User: How does a nanobody hold a surface where oily and charged side chains lie next to each other? My target is a HEPN domain-containing protein from Nitrospirota.

Target sequence: MKERLMQARESMEEAKLLHKEKVGNKLVLAKLYHAMIYCLFALFRIKEIGHLTHADIIERFEKEYVMPGFFDASILKVLRHVYDLTHECDCEHMPVPADDDIRLTMQTAEEFITQTENCFKKM

Starting nanobody: QVQLQESGGGLVQPGGSLRLSCAASGSIASFSAAGWYRQAPGKQRELVAAIAPVGFTNYADSVKGRFTISRDNAKNTVYLQMNSLKPEDTAVYYCTAFSPKENEQYWGQGTQVTVSS

In silico complex, binder last:
Amino acid sequence: MKERLMQARESMEEAKLLHKEKVGNKLVLAKLYHAMIYCLFALFRIKEIGHLTHADIIERFEKEYVMPGFFDASILKVLRHVYDLTHECDCEHMPVPADDDIRLTMQTAEEFITQTENCFKKM
Amino acid sequence: QVQLQESGGGLVQPGGSLRLSCAASGSIASFSAAGWYRQAPGKQRELVAAIAPVGFTNYADSVKGRFTISRDNAKNTVYLQMNSLKPEDTAVYYCTAFSPKENEQYWGQGTQVTVSS
Repeated sequence: MKERLMQARESMEEAKLLHKEKVGNKLVLAKLYHAMIYCLFALFRIKEIGHLTHADIIERFEKEYVMPGFFDASILKVLRHVYDLTHECDCEHMPVPADDDIRLTMQTAEEFITQTENCFKKM
Repeated sequence: QVQLQESGGGLVQPGGSLRLSCAASGSIASFSAAGWYRQAPGKQRELVAAIAPVGFTNYADSVKGRFTISRDNAKNTVYLQMNSLKPEDTAVYYCTAFSPKENEQYWGQGTQVTVSS
């Protein structure tokens, strides 16, 4: 669990650096997405990706963590939006993520990581 | 077929204690999230306590410090220890559990808790 939270923080720090350097919103969003996915891996004690899809894990997050009140629905809403932006279509017409999407996702990823860390500290 | 069976309800004096049990039957060793909800007459059902797959707990503000949710995975049982009971705790208490294998949320039939002089 500690390793997954370290991976989440590493992805978050990479996203912040890429954002500061103005490298491009697609790459920044991908790193923010990975940070949130690492939080999910911690919450479900996943050691290997295997055949479990990100969509499966996100659905379980809703049912097992959001609906029972462990995390705010706003985190799930952002996570789903980012999943859609990164996985919904393989077509060449996918738009570049807007700056507002990056700002909201960065704030949400930080909140998600912090809340997940705090939950494990209370154990 | 998965079934949840509540027990431990009853009539108790204010300040008393009760321990609710929710036993899961069938092949359900893999229940991940579980919880207790309650519904008083004329009110909407509300969350009382929940336990996450990795063991985090969450409580309604009205019961924090008085109620404790726990689980025994070997017995496939979820417990709600209720201390310092108040008349406001009077309700039907429902156990719920999510099974990732069946991708289904299960509910018990409910057990009555009455706190009265």

Expert: It has to cover the nonpolar surface without leaving buried charges short of partners. The target's Leu43, Tyr65, Phe70, Cys119, Phe120 and Met123 form a largely hydrophobic patch, met by the binder's CDR2 loop. Nearby, the target's Arg60, Lys63 and Glu64 form a charged stretch, met mainly by CDR1 and CDR3. Numbering is sequential along each chain, with no antibody scheme. Every structure and binding effect here is computed, and none is measured.

User: What does F56G do?

Expert: It is predicted to be damaging, so the starting sequence remains the working design. The binder's Phe56, in CDR2, spreads its ring across the hydrophobic patch. Glycine has no side chain to cover that surface and probably loosens the loop, although the variant has no reliable pose to confirm this.

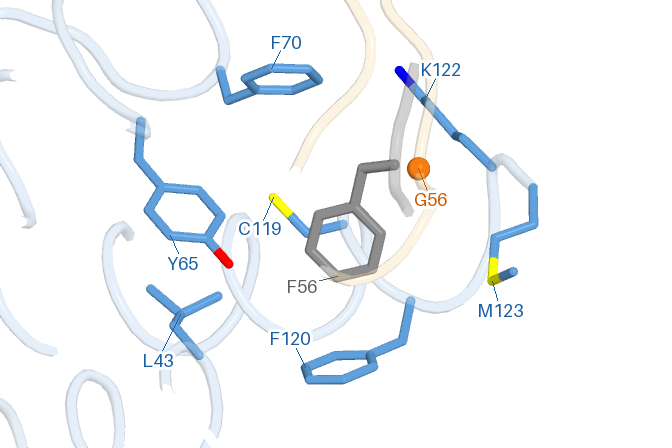
F56G beside target Leu43, Tyr65, Phe70, Cys119, Phe120 and Met123, with the old side chain gray, the new residue orange and the target's residues blue. Only one of the repeated predictions is pictured each time, with dashes for its possible hydrogen bonds; a bond that most other predictions lack is treated as absent in the text.

User: And N58L?

Expert: Predicted affinity increases, and the mutation joins the working design. In CDR2, Asn58 hydrogen-bonds to the backbone of the target's Pro68 and Gly69 and rests against Phe70. Leucine gives up those bonds and lies against Gly69 and Phe70. Nonpolar contact may be worth more on this loop than hydrogen bonds that water can also supply.

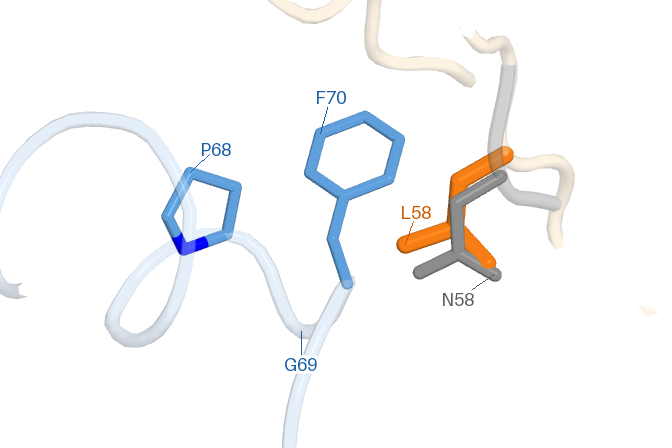
N58L beside target Pro68, Gly69 and Phe70.

User: What about T57M/P100Y?

Expert: The pair is predicted to be advantageous, and both mutations carry forward. Binder position 57 only grazes the target's Phe70 with either residue. In CDR3, Pro100 leans on the target's Arg60, whereas Tyr100 hydrogen-bonds to it through the binder's backbone. Elsewhere, the binder's framework Leu47 gains contact with target Pro68, and its Asn103 loses a hydrogen bond to target Lys63. This variant alone cannot divide the credit.

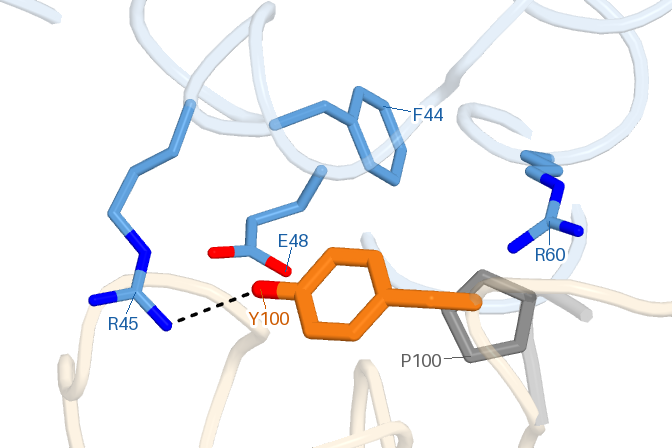
P100Y near target Phe44, Arg45, Glu48 and Arg60, with the old binder laid onto the new pose.

User: What happens with Y100P alone?

Expert: Predicted affinity decreases sharply, so Tyr100 stays. The backbone hydrogen bond to target Arg60 gives way to simple contact, and the binder's Leu47 and Pro53 lose touch with target Pro68 and Phe44, respectively. This reversal isolates position 100. Proline has a constrained backbone and no amide hydrogen, which plausibly keeps the loop from making that bond.

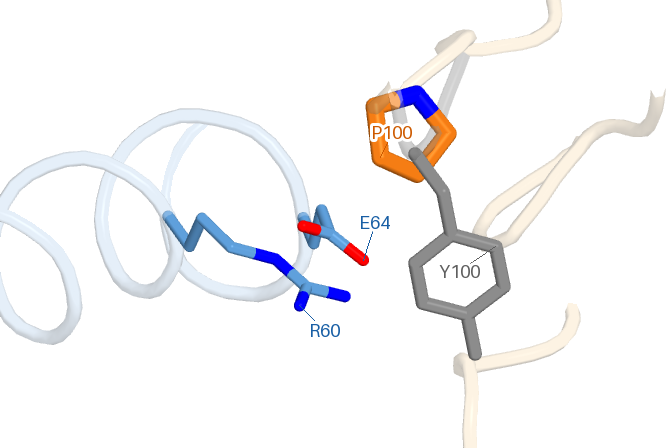
Y100P near target Arg60 and Glu64, with the old binder laid onto the new pose.

User: How does N103R fare?

Expert: It is predicted to be very damaging and is dropped. In CDR3, Asn103 hydrogen-bonds to target Glu59, while arginine forms a salt bridge with target Asp56. The binder's Tyr100 then touches Arg60 without its backbone bond, and Leu47 leaves Pro68. The longer side chain seems to gain its charge pair at the cost of the surrounding fit.

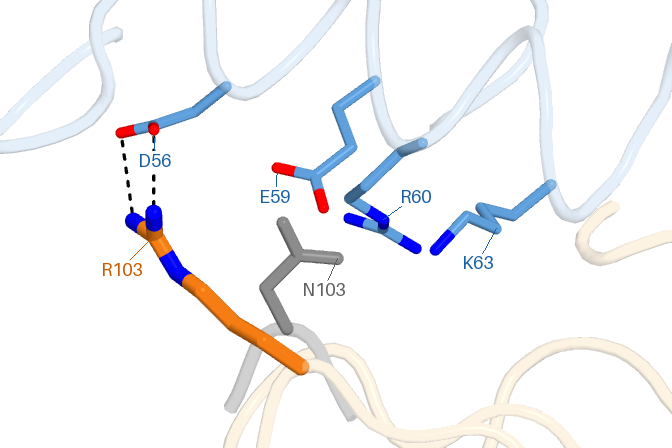
N103R near target Asp56, Glu59, Arg60 and Lys63.

User: And F98Y?

Expert: A large decrease in predicted affinity keeps Phe98 in place. Either CDR3 ring lies against the target's Lys63 and Glu64. With tyrosine, the binder's Asn103 gains a hydrogen bond to Lys63, but Tyr100 trades its backbone bond to Arg60 for plain contact. The added hydroxyl may shift the loop, though the ring's own contacts do not explain the loss.

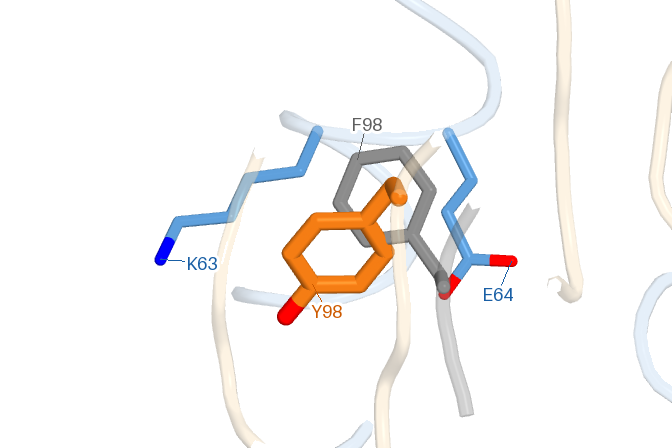
F98Y beside target Lys63 and Glu64.

User: What does F56V/Y100R do?

Expert: It is predicted to be tolerated, with no clear gain, so the working design is unchanged. Of the target residues that Phe56 covers, Val56 reaches only Phe70 and Cys119. Arg100 preserves the backbone bond to target Arg60, and the binder's Val54 gains one to target Tyr65. A smaller hydrophobic residue can apparently serve at 56 in this pairing, though the mutations may offset each other.

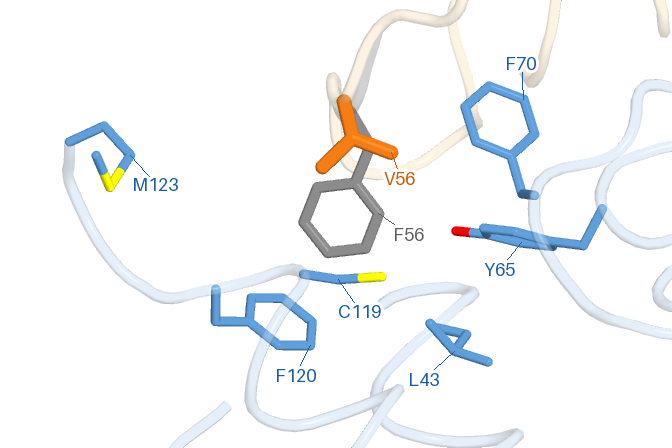
F56V beside target Leu43, Tyr65, Phe70, Cys119, Phe120 and Met123.

User: What about I51Y/M57Y?

Expert: Predicted affinity decreases greatly, and neither mutation is kept. The binder's Ile51 and Met57 hardly reach the target's Phe70, and the variant cannot be placed with confidence. Two bulky rings might distort CDR2, but the contacts offer no explanation and single out neither.

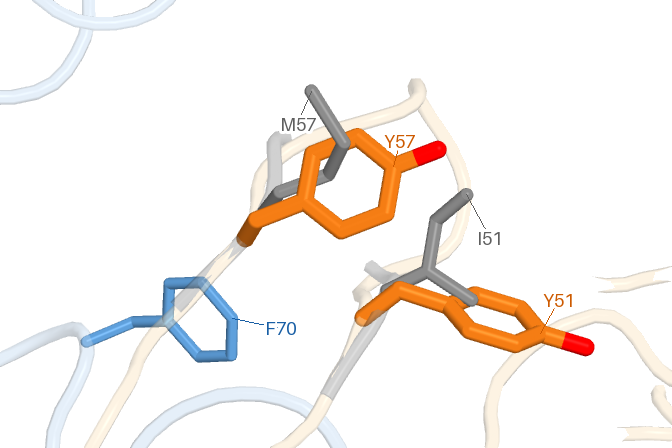
I51Y/M57Y near target Phe70.

User: And A52K/L58M?

Expert: This pair is predicted to be severely damaging and is set aside. The binder's Ala52 sits against target Tyr65 and Phe70, while Leu58 covers Pro68, Gly69 and Phe70. No dependable pose emerges for the variant. A long, charged lysine probably fits poorly where a methyl group meets aromatic rings, but the methionine may contribute too.

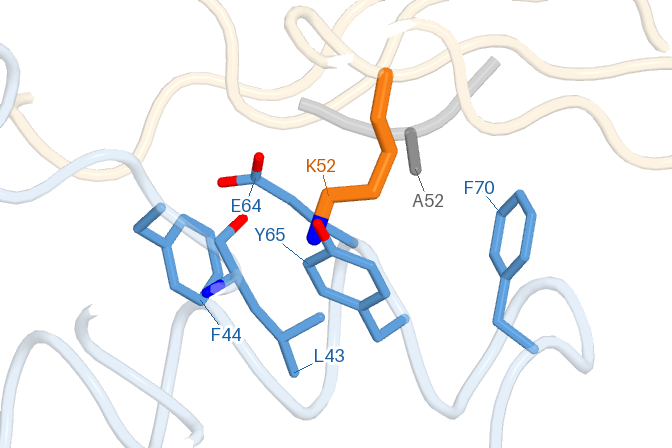
A52K near target Leu43, Phe44, Glu64, Tyr65 and Phe70, with the variant laid onto the earlier design's pose.

User: How does Y100F compare?

Expert: Predicted affinity is essentially unchanged, and the working design keeps tyrosine. Phenylalanine makes the same backbone hydrogen bond to target Arg60, which suggests that the tyrosine hydroxyl adds little in this setting.

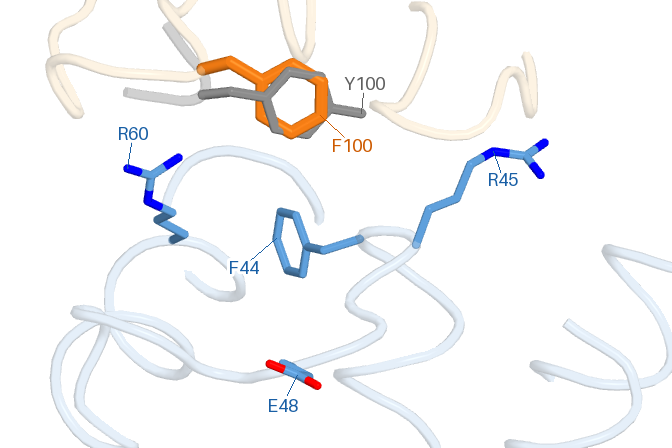
Y100F near target Phe44, Arg45, Glu48 and Arg60.

User: What happens with A33R?

Expert: Predicted affinity decreases steeply, so Ala33 stays. This CDR1 alanine sits against the target's Glu64. Arginine could in principle pair with that acid, but the variant's placement is uncertain. The likely problem is space, since opposite charges help only if the side chain fits.

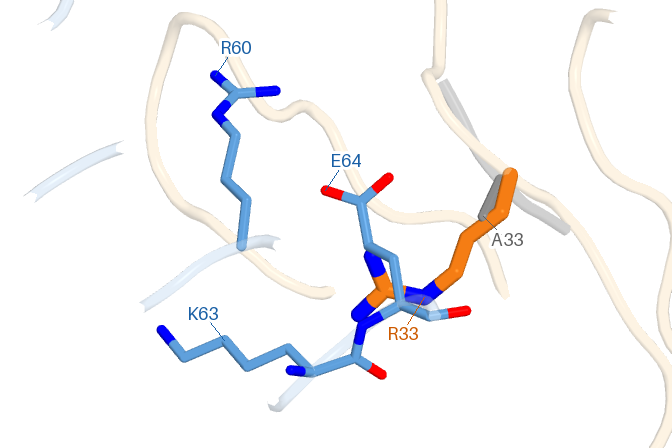
A33R near target Arg60, Lys63 and Glu64, with the variant laid onto the earlier design's pose.

User: And S32G/Y100R?

Expert: The combination is predicted to be strongly damaging and is not kept. Ser32 in CDR1 hydrogen-bonds to target Glu64, which glycine scarcely reaches. Arg100 forms a salt bridge with Glu64, but loses the backbone bond to target Arg60 and lies against that like charge. The binder's Leu47 also leaves Pro68. Y100R is tolerated alongside F56V, which casts suspicion on S32G, but the arginine sits differently here and neither mutation is isolated.

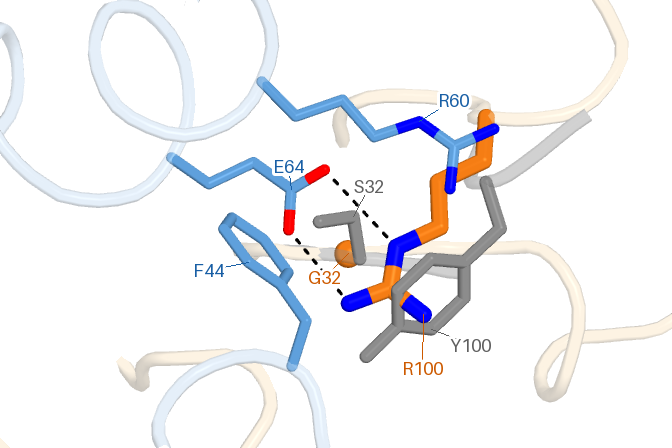
S32G/Y100R near target Phe44, Arg60 and Glu64, with the old binder laid onto the new pose.

User: What does L58F do?

Expert: It brings a large decrease in predicted affinity, so leucine remains. Leu58 fits against the target's Pro68, Gly69 and Phe70, while phenylalanine yields no trustworthy pose. Since leucine outperforms both asparagine and phenylalanine, this spot appears to suit a nonpolar side chain of moderate size.

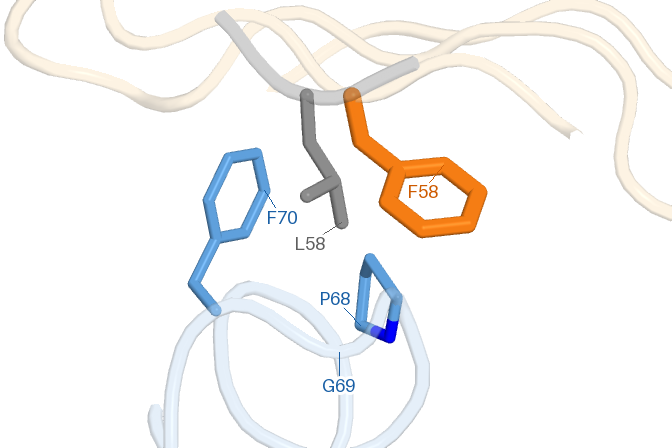
L58F beside target Pro68, Gly69 and Phe70.

User: What about M57T?

Expert: This mutation is predicted to be advantageous, and threonine returns to the working design. Either residue only brushes the target's Phe70, but the binder's Tyr100 gains contact with target Phe44 and Ile49. The effect may be indirect, perhaps because branched threonine suits the local strand. Together with Y100P, this points to tyrosine as the source of the gain in T57M/P100Y.

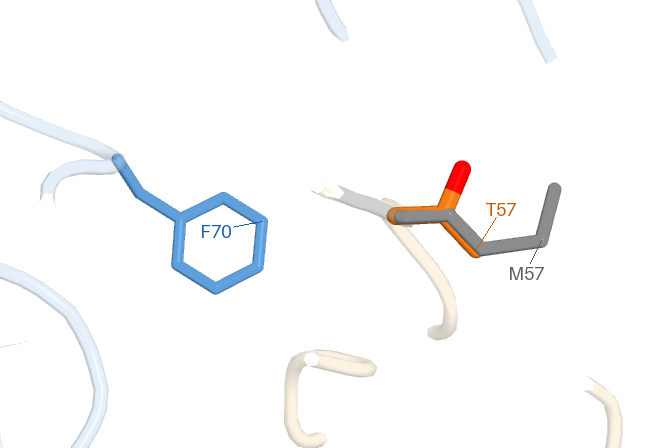
M57T near target Phe70.

User: How does A50M/F56L fare?

Expert: Predicted affinity decreases markedly, and both mutations are dropped. In CDR2, Ala50 touches target Phe70, and methionine reaches Pro68 as well. Leu56 retains only Phe70 and Cys119 of the hydrophobic patch. The binder's Val54 loses target Phe44, and Tyr100 loses its contact and hydrogen bond with target Arg45. Valine at 56 has the same reduced reach in a tolerated variant, so bulk at 50 may be displacing the binder, though this pair cannot establish that.

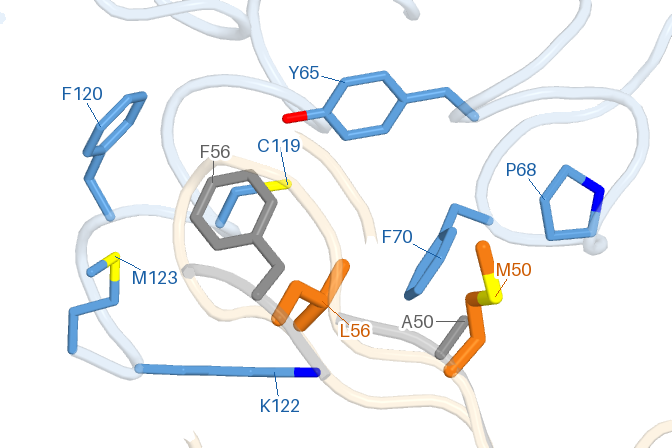
A50M/F56L near target Tyr65, Pro68, Phe70, Cys119, Phe120 and Met123.

User: And N103R on the current working design?

Expert: Again it is predicted to be very damaging, so Asn103 stays. Asparagine hydrogen-bonds to target Glu59 and rests against Arg60, while arginine forms salt bridges with Asp56 and Glu59. The binder's Val54 gains contact and a backbone bond with target Arg45, and Tyr100 gains contact with Arg60. However, the backbone bonds from binder Ala33 to Glu64 and binder Ser99 to Arg60 disappear, as does Leu47's contact with Pro68. In both backgrounds, new salt bridges seem unable to repay a disturbed fit.

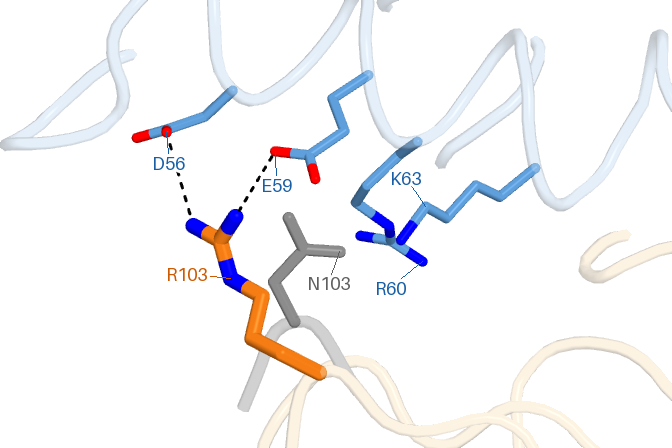
N103R beside target Asp56, Glu59, Arg60 and Lys63.

User: Which design comes out best overall?

Expert: The starting nanobody with N58L/P100Y does. Its predicted affinity is far higher than at the start, and its interface is modelled with confidence.

Final sequence: QVQLQESGGGLVQPGGSLRLSCAASGSIASFSAAGWYRQAPGKQRELVAAIAPVGFTLYADSVKGRFTISRDNAKNTVYLQMNSLKPEDTAVYYCTAFSYKENEQYWGQGTQVTVSS

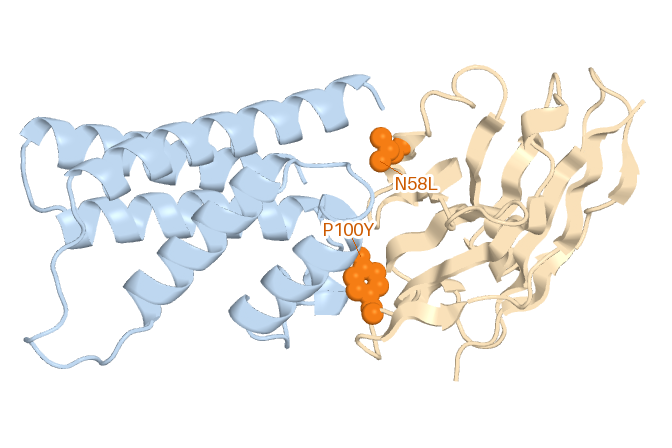
The whole final complex, with the target pale blue, the binder pale orange and the side chains changed by N58L/P100Y as orange spheres.

User: So what does this target want from a binder?

Expert: The predictions favor a close-fitting, nonpolar CDR2. Leu58 covers the target's loop from Pro68 to Phe70, small Ala50 and Ala52 sit against Phe70, and Pro53, Val54 and Phe56 spread over the hydrophobic patch. Position 56 appears to need a hydrophobic side chain, with phenylalanine reaching furthest and valine tolerated alongside Y100R.

On the charged side, they favor Ser32 and a small Ala33 at target Glu64, Phe98 against Lys63 and Glu64, and neutral Asn103 at Glu59. Binder position 100 does well with an aromatic residue whose backbone can bond to target Arg60, and in the final design its tyrosine also reaches target Phe44, Arg45, Glu48 and Ile49.

In the binder, they disfavor glycine at 56, phenylalanine at 58, tyrosine at 98, proline at 100 and arginine at 33 or 103. Glycine at 32 and larger residues at 50 to 52 are suspect, though only from paired mutations, and threonine is preferred to methionine at 57. Overall, the predictions favor matching shape and preserving backbone hydrogen bonds over adding charge pairs.